# Ethanolamine kinase and an antibody Fv: which swaps help?

The target is ethanolamine kinase from *Haematococcus lacustris*, possibly one domain of it: MAEDAAVKEMGQPPGAESQDVPAVLSDAQLDKLCAEADLFALVSHTFWGIWALVQARYSPIDFDYLEYSAMRWREYHRRKPDTFTAAKQAFLPAA

The starting antibody, with heavy chain (HC) and light chain (LC) each numbered sequentially: VH: QVQLQQWGAGLLKPSETLSLTCAVYGGSLSNSILSWIRQPPGKGLEWIGEIYLGRLTSYNPSLKSRVTISVDTSKNQFSLKLSSVTAADTAVYYCAREDEKYALLGLDNWGQGTLVTVSS VL: DVVMTQSPLSLPVTPGEPASISCRSSQSVVVLGYRNFLDWYLQKPGQSPQLLIYLASRRASGVPDRFSGSGSGTDFTLKISRVEAEDVGVYYCMQNLRLPVTFGQGTKVEIK

Structure prediction before any mutation:
């Protein structure tokens, strides 16, 4: 997944000498990070699904790439609705 | 070869928590989708939810606020908790397993079923 | 939710005759045009369901070849070429592409 974005966000610009340790994340900040991680996981299913289709056509390795692709695309379909709902709740508050 | 056995209390009062456990024999929980399904007496099957990799859960939206599925990998077991039961939760409850490692086999192993009756 | 609709819901048969059960999904359950996440289960009287067919057409281990599945997308059929007494029970189709996983209403097969 997109490596822990919470760590990247927590650095504040210090004064010359200060180094701030990132604060404990709020529930809202955690929800956004989890929603982002889940979105990247969803994209990962599509990436590996497509990759496996390419491998089925071109790879000399004896592996059932078509079955693997179908597994990744199944997981994409299974996770998509909840992943999008969580992203909407985290990033697009009620309109 | 793989066998599931399940157990738990079969008689509950309204508002109690249903708790069932399913043990997997002859196989590992790795690469398995572990499911709970229920069947009210004389009726069809309803999927309650599933857990994958011991942590990735998905629940039927109709039950989501009341259901928890968890795994104990040290005992090769997984469990169902359903809170705040009512008479509508009376059903035979089944655990079941899909072995994703062998790609797309469906729910090929089922527990023996546990009748849970919610009185009154 | 994907609604799975079976027809008929009751199927009295004479031993030795063929039987056919239809299952229709409200949404497509095919991936990549070739993998249908549609299973068939048989629940014999007093037993847990058992897998008969997965991926629409593949027989599970130990399932006799008189059982066959076909169809794609939204329309699926389970056929029994010659019904035997041991085939009585309730047959369910199930889709496992989209959550929540959903079952058909069941088709009760019984001997006339």
């Amino acid at each position: 997944m997109a490596e822990d974005a919470a760590v990247k966000e927590m650095g504040q610009p210090p004064g010359a000498e200060s180094q701030d340790v990132p604060a404990v994340l709020s529930d809202a900040q955690l929800d956004k990070l989890c929603a982002e991680a889940d979105l990247f996981a969803l994209v990962s299913h599509t990436f590996w699904g497509i990759w496996a289709l390419v491998q089925a056509r071109y790879s000399p390795i004896d592996f059932d790439y078509l079955e693997y692709s179908a597994m990744r695309w199944r997981e994409y379909h299974r996770r998509k609705p909840d992943t999008f709902t969580a992203a909407k709740q985290a990033f697009l508050p009620a309109a | 070869q793989v066998q599931l056995q399940q157990w738990g209390a079969g008689l509950l009062k309204p508002s109690e928590t249903l708790s069932l456990t399913c043990a997997v024999y002859g196989g590992s929980l790795s690469n398995s989708i572990l499911s709970w399904i229920r069947q009210p007496p004389g009726k069809g099957l309803e999927w309650i939810g599933e857990i994958y990799l011991g942590r990735l859960t998905s629940y039927n939206p109709s039950l989501k606020s009341r259901v928890t599925i968890s795994v104990d990998t040290s005992k090769n077991q997984f469990s169902l908790k359903l809170s705040s039961v009512t008479a509508a939760d009376t059903a035979v409850y089944y655990c079941a397993r899909e072995d994703e490692k062998y790609a797309l086999l469906g729910l090929d192993n089922w527990g023996q079923g546990t009748l849970v009756t919610v009185s009154s | 939710d994907v609604v799975m609709t079976q027809s008929p819901l009751s199927l009295p048969v004479t031993p030795g005759e063929p039987a056919s059960i239809s299952c229709r999904s409200s949404q497509s359950v095919v991936v990549l045009g070739y993998r249908n996440f549609l299973d068939w289960y048989l629940q014999k009287p007093g037993q847990s369901p058992q897998l008969l067919i997965y991926l629409a057409s593949r027989r599970a281990s130990g399932v006799p070849d008189r059982f066959s599945g076909s169809g794609s997308g939204t329309d699926f059929t389970l056929k029994i070429s010659r019904v035997e007494a041991e085939d009585v029970g309730v047959y369910y189709c199930m889709q496992n592409l989209r959550l929540p996983v959903t079952f058909g209403q069941g088709t009760k097969v019984e001997i006339k």

Structures and outcomes alike are computed, not measured: each effect below is read from an interface score given by a structure prediction model.

## 1. CDR-H2, position 56

What does the variant HC L56P do, with proline replacing leucine in the second heavy-chain loop?

Result: Predicted binding is about unchanged, so L56 stays. In the starting design L56 only grazes target R79. P56 gains a hydrogen bond from its own backbone to R79, and nearby HC R55 forms a salt bridge with target E75. These additions look useful on paper, yet the model gives them no clear credit, and the contacts do not say why.

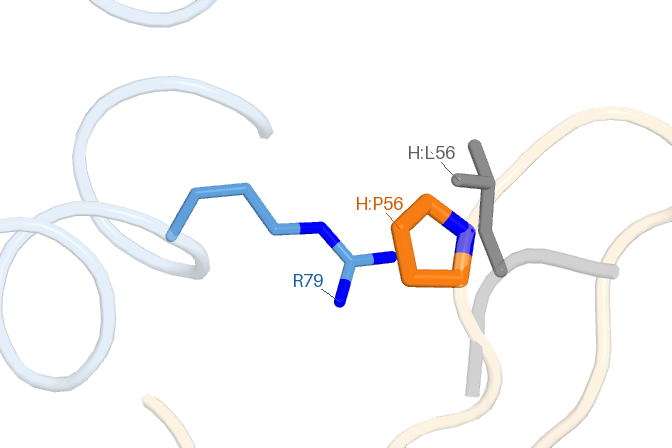
Close-up of HC L56P beside target R79, with the old side chain in gray, the new one in orange and the target residue in blue. Here and below, any dashes link polar atoms that lie close in one sampled model; a bond that most other predictions lack is treated as absent in the text.

## 2. CDR-L3, position 98

Does the variant LC R98L, which trades a long charged side chain for a greasy one, change the fit near target H77?

Result: It makes little difference to the modelled interface, and R98 is kept. The arginine has only a slight contact with H77, while L98 rests against it more fully. One extra hydrophobic contact at this spot is apparently too little to shift the prediction.

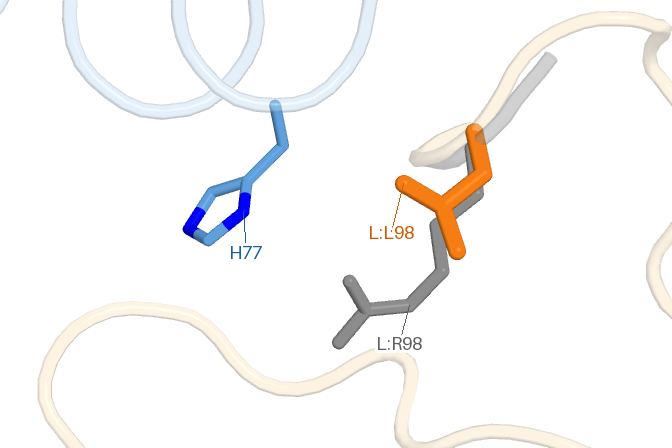
Close-up of LC R98L with target H77.

## 3. CDR-L1, position 32

What follows from the variant LC L32T, which puts a small polar residue where a leucine sits in the first light-chain loop?

Result: Affinity is expected to stay roughly level, and the running best remains the starting design. That is surprising, because L32 lies against target L53, S69 and W73, and T32 keeps no lasting contact. The whole pose shifts: HC A103 leaves target M71, the backbone hydrogen bonds from LC N96 to R74 and R78 disappear, and HC E50 comes close to the like-charged E75. The listed contacts do not explain why so much loss costs so little.

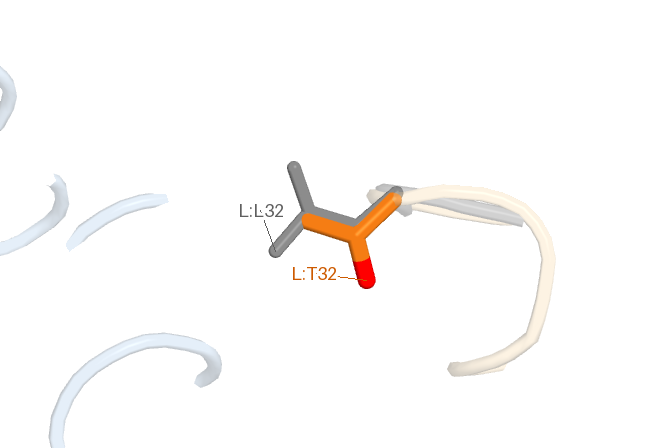
Close-up of LC L32T, the old binder laid onto the new pose, with no target residue close enough to be drawn.

## 4. CDR-L3, positions 98 and 99

How does the variant LC R98Y + L99A fare, with an aromatic residue at one position and a smaller side chain at the next?

Result: This pair is expected to enhance affinity, and it becomes the running best. R98 has only a slight contact with target H77, whereas Y98 lies against it. A99 still touches target R78, as the larger L99 did. LC V31 also reaches A70, although HC S58 loses its hydrogen bond to R79 and HC A103 its contact with M71. The aromatic surface of Y98 may suit H77, but the two swaps arrive together and neither can be credited alone.

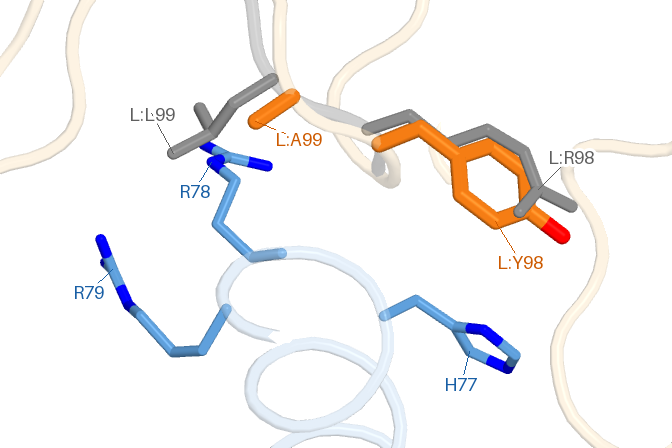
Close-up of LC R98Y and L99A with target H77, R78 and R79.

## 5. CDR-H2 position 56 and CDR-H3 position 103

Can the variant HC L56I + A103M, which reshapes one hydrophobic side chain and enlarges another, add to the running best?

Result: The modelled interface improves, and both swaps are carried forward. L56 has no lasting contact in this background, while I56 rests against target R79. At 103, the alanine's faint touch on E67 becomes an equally faint touch of M103 on M71. Next to it, HC L104 gains contact with E67. Greater hydrophobic contact is a plausible reason, but the variant does not show which swap matters more.

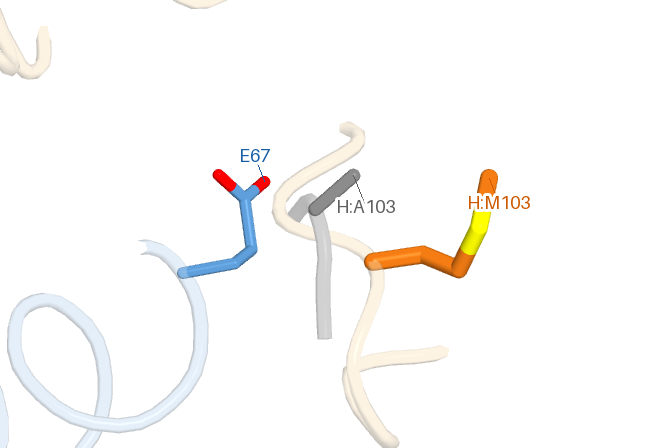
Close-up of HC A103M with target E67.

## 6. CDR-L1, position 35

What happens in the variant LC R35G, which removes the whole arginine side chain?

Result: The swap is expected to reduce affinity, so R35 stays. R35 forms a salt bridge with target E67 and also lies against A70; G35 does neither. HC L104 loses M71, and LC L32 loses L53 and S69. A new backbone hydrogen bond from HC T57 to R79 and a contact between LC Y34 and E67 do not make up for this. Losing a positive charge that pairs with acidic E67 is a likely part of the cost.

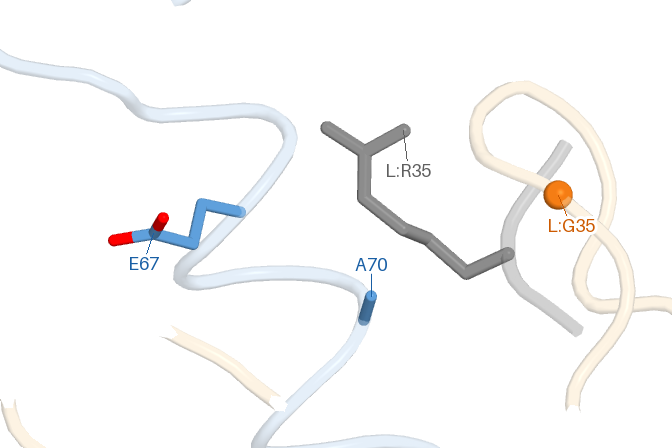
Close-up of LC R35G with target E67 and A70.

## 7. CDR-H2 position 50 and CDR-L3 position 97

Would tyrosines serve at two contact positions, as in the variant HC E50Y + LC L97Y?

Result: Predicted binding is far weaker, and the running best is untouched. E50 makes salt bridges with target R78 and R79, while L97 lies against R74 and H77 and gives a backbone hydrogen bond to R78. With both tyrosines in place, the model no longer settles on a trustworthy arrangement, so the new contacts cannot be read. Tyrosine cannot supply glutamate's negative charge, which may matter beside two arginines, but the pair leaves each swap's share open.

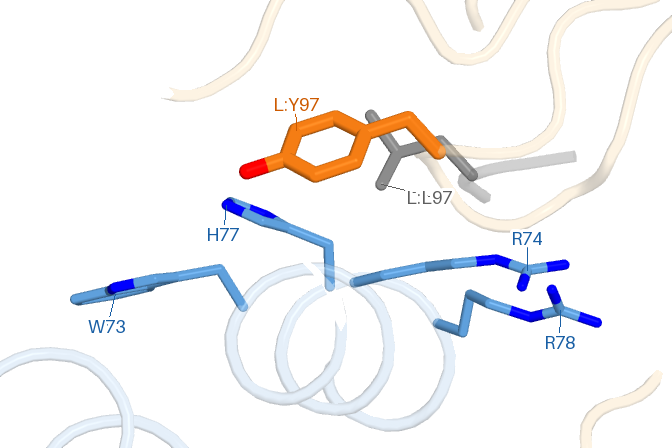
Close-up of LC L97Y with target W73, R74, H77 and R78.

## 8. CDR-L1, position 34

Is the tyrosine at LC 34 needed, or does the variant LC Y34E manage without it?

Result: The prediction hardly moves, and Y34 is retained for now. Y34's side chain hydrogen-bonds to the backbone of target L66 and lies against that residue; E34 has no lasting contact at all. The model therefore seems to place little value on the tyrosine's contacts, even though they look favorable when listed.

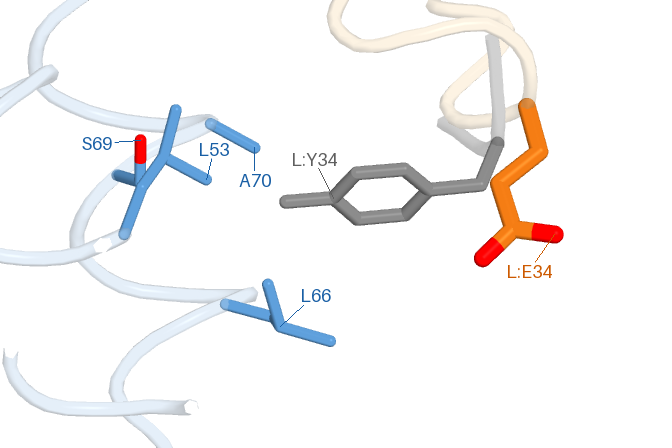
Close-up of LC Y34E with target L53, L66, S69 and A70.

## 9. CDR-L1 position 32 and CDR-L3 position 99

What does the variant LC L32D + A99L do, placing a charge at 32 and restoring leucine at 99?

Result: The modelled interface deteriorates sharply, and neither swap is kept. L32 lies against target L53, S69 and W73, and A99 against R78. After the change no arrangement is predicted with confidence, so the replacement contacts are unknown. A charged aspartate is a poor match for the hydrophobic surfaces of L53 and W73, which may contribute, but the effect of A99L cannot be separated.

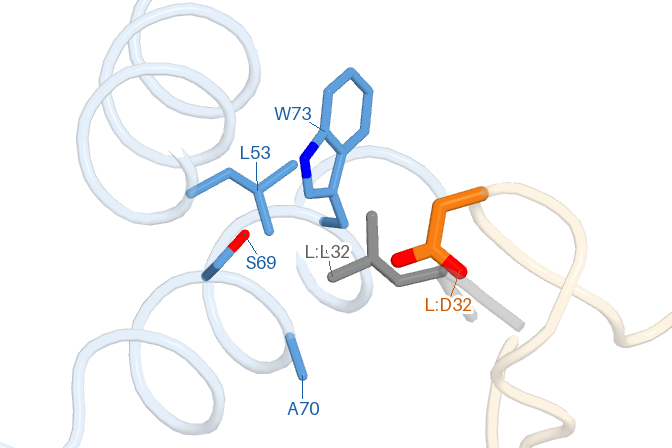
Close-up of LC L32D with target L53, S69, A70 and W73.

## 10. CDR-L1, position 34 again

What if the side chain at this position is removed altogether, as in the variant LC Y34G?

Result: This swap is expected to help, and G34 joins the running best. On the contact list it only loses: the hydrogen bond to the backbone of target L66 goes, as does the contact with L66, and LC L32 leaves S69. The contacts do not explain the gain. They do fit the earlier sign, from Y34E, that the tyrosine is dispensable here.

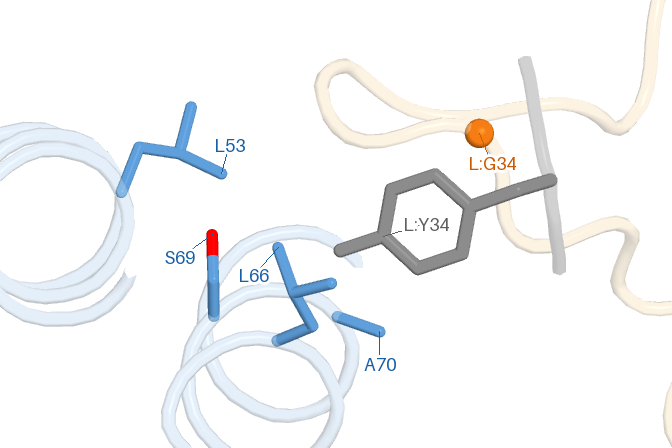
Close-up of LC Y34G with target L53, L66, S69 and A70.

## 11. CDR-H2, position 52

How much depends on the tyrosine at HC 52, when the variant HC Y52S cuts it down to a small polar residue?

Result: Almost nothing changes in the prediction, and Y52 stays. Y52 lies against target E75, while S52 has no lasting contact. Elsewhere HC E50 loses its salt bridge with R79, and HC E100 its contact with M71. The model tolerates all of this, for reasons the contacts do not reveal.

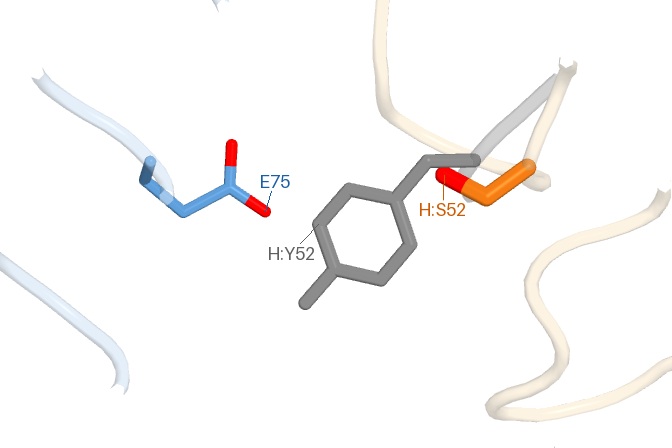
Close-up of HC Y52S with target E75.

## 12. CDR-H1 position 29 and CDR-H2 position 52

Does the variant HC L29I + Y52D, which brings a negative charge to position 52, behave differently?

Result: Predicted binding is again about level, and the running best stands. Position 29 has no lasting target contact before or after. D52 replaces Y52's contact with target E75 by an approach of two like charges. As with serine, E50 loses R79 and E100 loses M71. An acid facing an acid offers no obvious benefit, and none is predicted.

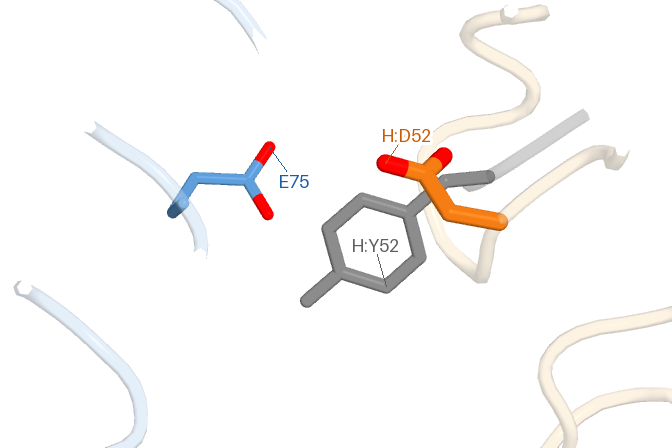
Close-up of HC Y52D with target E75.

## 13. CDR-L1, position 33

Can the small glycine at LC 33 give way to a charged residue, as in the variant LC G33D?

Result: The swap is expected to hurt, so G33 remains. The glycine only brushes target L53, whereas D33 lies against A70, and LC L97 regains a backbone hydrogen bond to R78. Against that, R35 loses its salt bridge with E67, LC L32 loses L53 and HC Y52 loses E75. The lost pairing of opposite charges probably outweighs the new contacts.

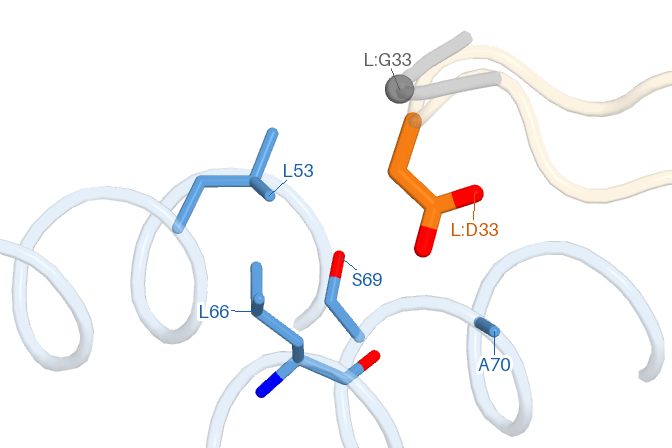
Close-up of LC G33D, the old binder laid onto the new pose, with target L53, L66, S69 and A70.

## 14. CDR-L1 position 35 and CDR-L2 position 58

What if both arginines facing target E67 are replaced, in the variant LC R35P + R58Y?

Result: Affinity is expected to fall steeply, and both arginines are kept. Each forms a salt bridge with E67. P35 still touches A70 but cannot pair with the acid, and Y58 makes no lasting contact. HC Y52, E100 and M103 also lose contacts with E75, M71 and E67. Removing two positive charges near an acidic residue likely contributes, though the share of each swap is not resolved.

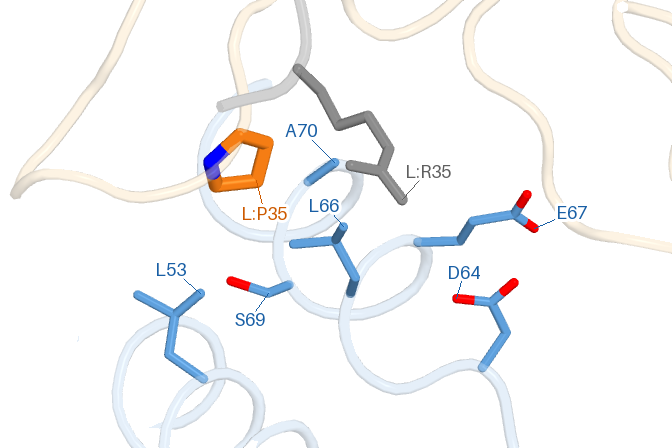
Close-up of LC R35P with target L53, D64, L66, E67, S69 and A70.

## 15. CDR-H3, position 100

How does the variant HC E100L compare, exchanging an acid for a hydrophobic residue of moderate size?

Result: Predicted binding is stronger, and L100 enters the running best. E100 touches target M71 but sits close to the like-charged E75. L100 keeps the M71 contact without that charge, which is a likely reason for the gain. HC Y52 and L105 pick up R79 and M71, and LC L97 gives a backbone hydrogen bond to R78, while HC I56 and L104 lose R79 and M71.

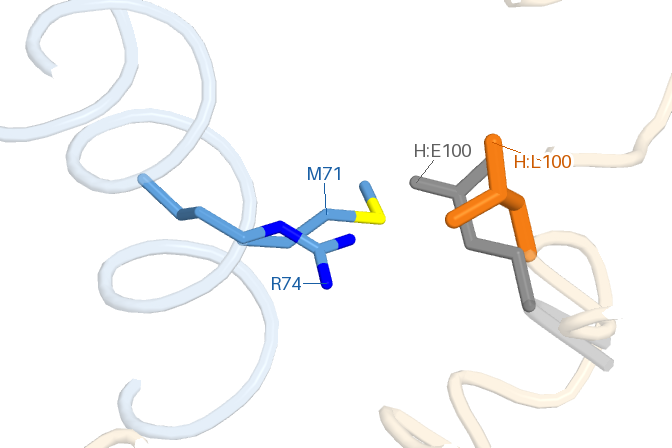
Close-up of HC E100L with target M71 and R74.

## 16. CDR-L3, position 97

Would an acid suit the basic surroundings of LC 97, as the variant LC L97D tests?

Result: The modelled interface becomes much worse, and L97 stays. L97 lies against target R74 and H77 and gives a backbone hydrogen bond to R78. D97 keeps that bond and adds a hydrogen bond to H77, but loses its contact with R74. HC M103 and L104 gain contacts, while Y52, M103 and L105 each lose one. Lost hydrophobic surface may be part of the answer, but the contacts do not fully account for so large a drop.

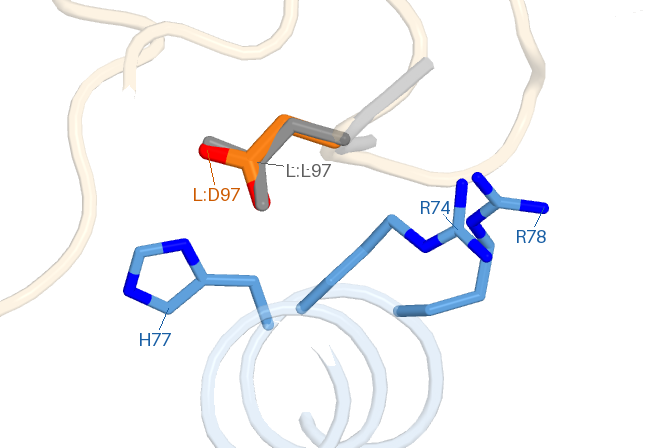
Close-up of LC L97D with target R74, H77 and R78.

## The overall best

The best design is the one reached with HC E100L. It carries HC L56I, E100L and A103M with LC Y34G, R98Y and L99A, and is expected to bind far more strongly than the start, though the model is only moderately confident in its interface.

The final sequence: VH: QVQLQQWGAGLLKPSETLSLTCAVYGGSLSNSILSWIRQPPGKGLEWIGEIYLGRITSYNPSLKSRVTISVDTSKNQFSLKLSSVTAADTAVYYCAREDLKYMLLGLDNWGQGTLVTVSS VL: DVVMTQSPLSLPVTPGEPASISCRSSQSVVVLGGRNFLDWYLQKPGQSPQLLIYLASRRASGVPDRFSGSGSGTDFTLKISRVEAEDVGVYYCMQNLYAPVTFGQGTKVEIK

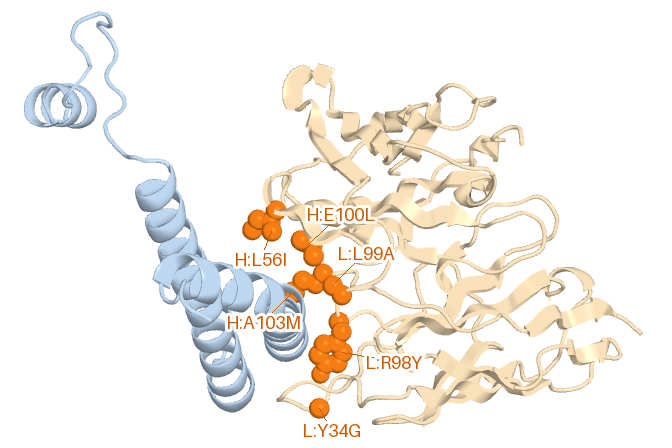
The whole final complex, target in pale blue and binder in pale orange, with side chains that differ from the start as orange spheres.

## What this target wants from a binder

The predictions favor matching charge where the target is charged. HC E50 faces R78 and R79, and HC E98 pairs with R74; an acid suits both places, though E98 is never varied and E50 only alongside another swap. Near E67, keep arginine at LC 35, where glycine alone is predicted to hurt, and probably at LC 58, which is changed only together with 35.

Around M71, a hydrophobic side chain at HC 100 is favored over an acid close to E75. LC 97 appears to need its leucine: aspartate alone is strongly disfavored, and tyrosine fails in company with E50Y. At LC 98 an aromatic residue beside H77 looks promising, but its gain is shared with L99A, and leucine alone changes little. The gain from HC I56 and M103 is likewise shared.

Some positions are forgiving. HC 52 tolerates serine and, alongside L29I, aspartate. LC 34 does best in the model as glycine. LC 32 accepts threonine, while aspartate there fails together with A99L. Avoid a charge at LC 33, and do not judge a swap by its contact list alone: here, lost contacts sometimes cost nothing, and new ones do not always help.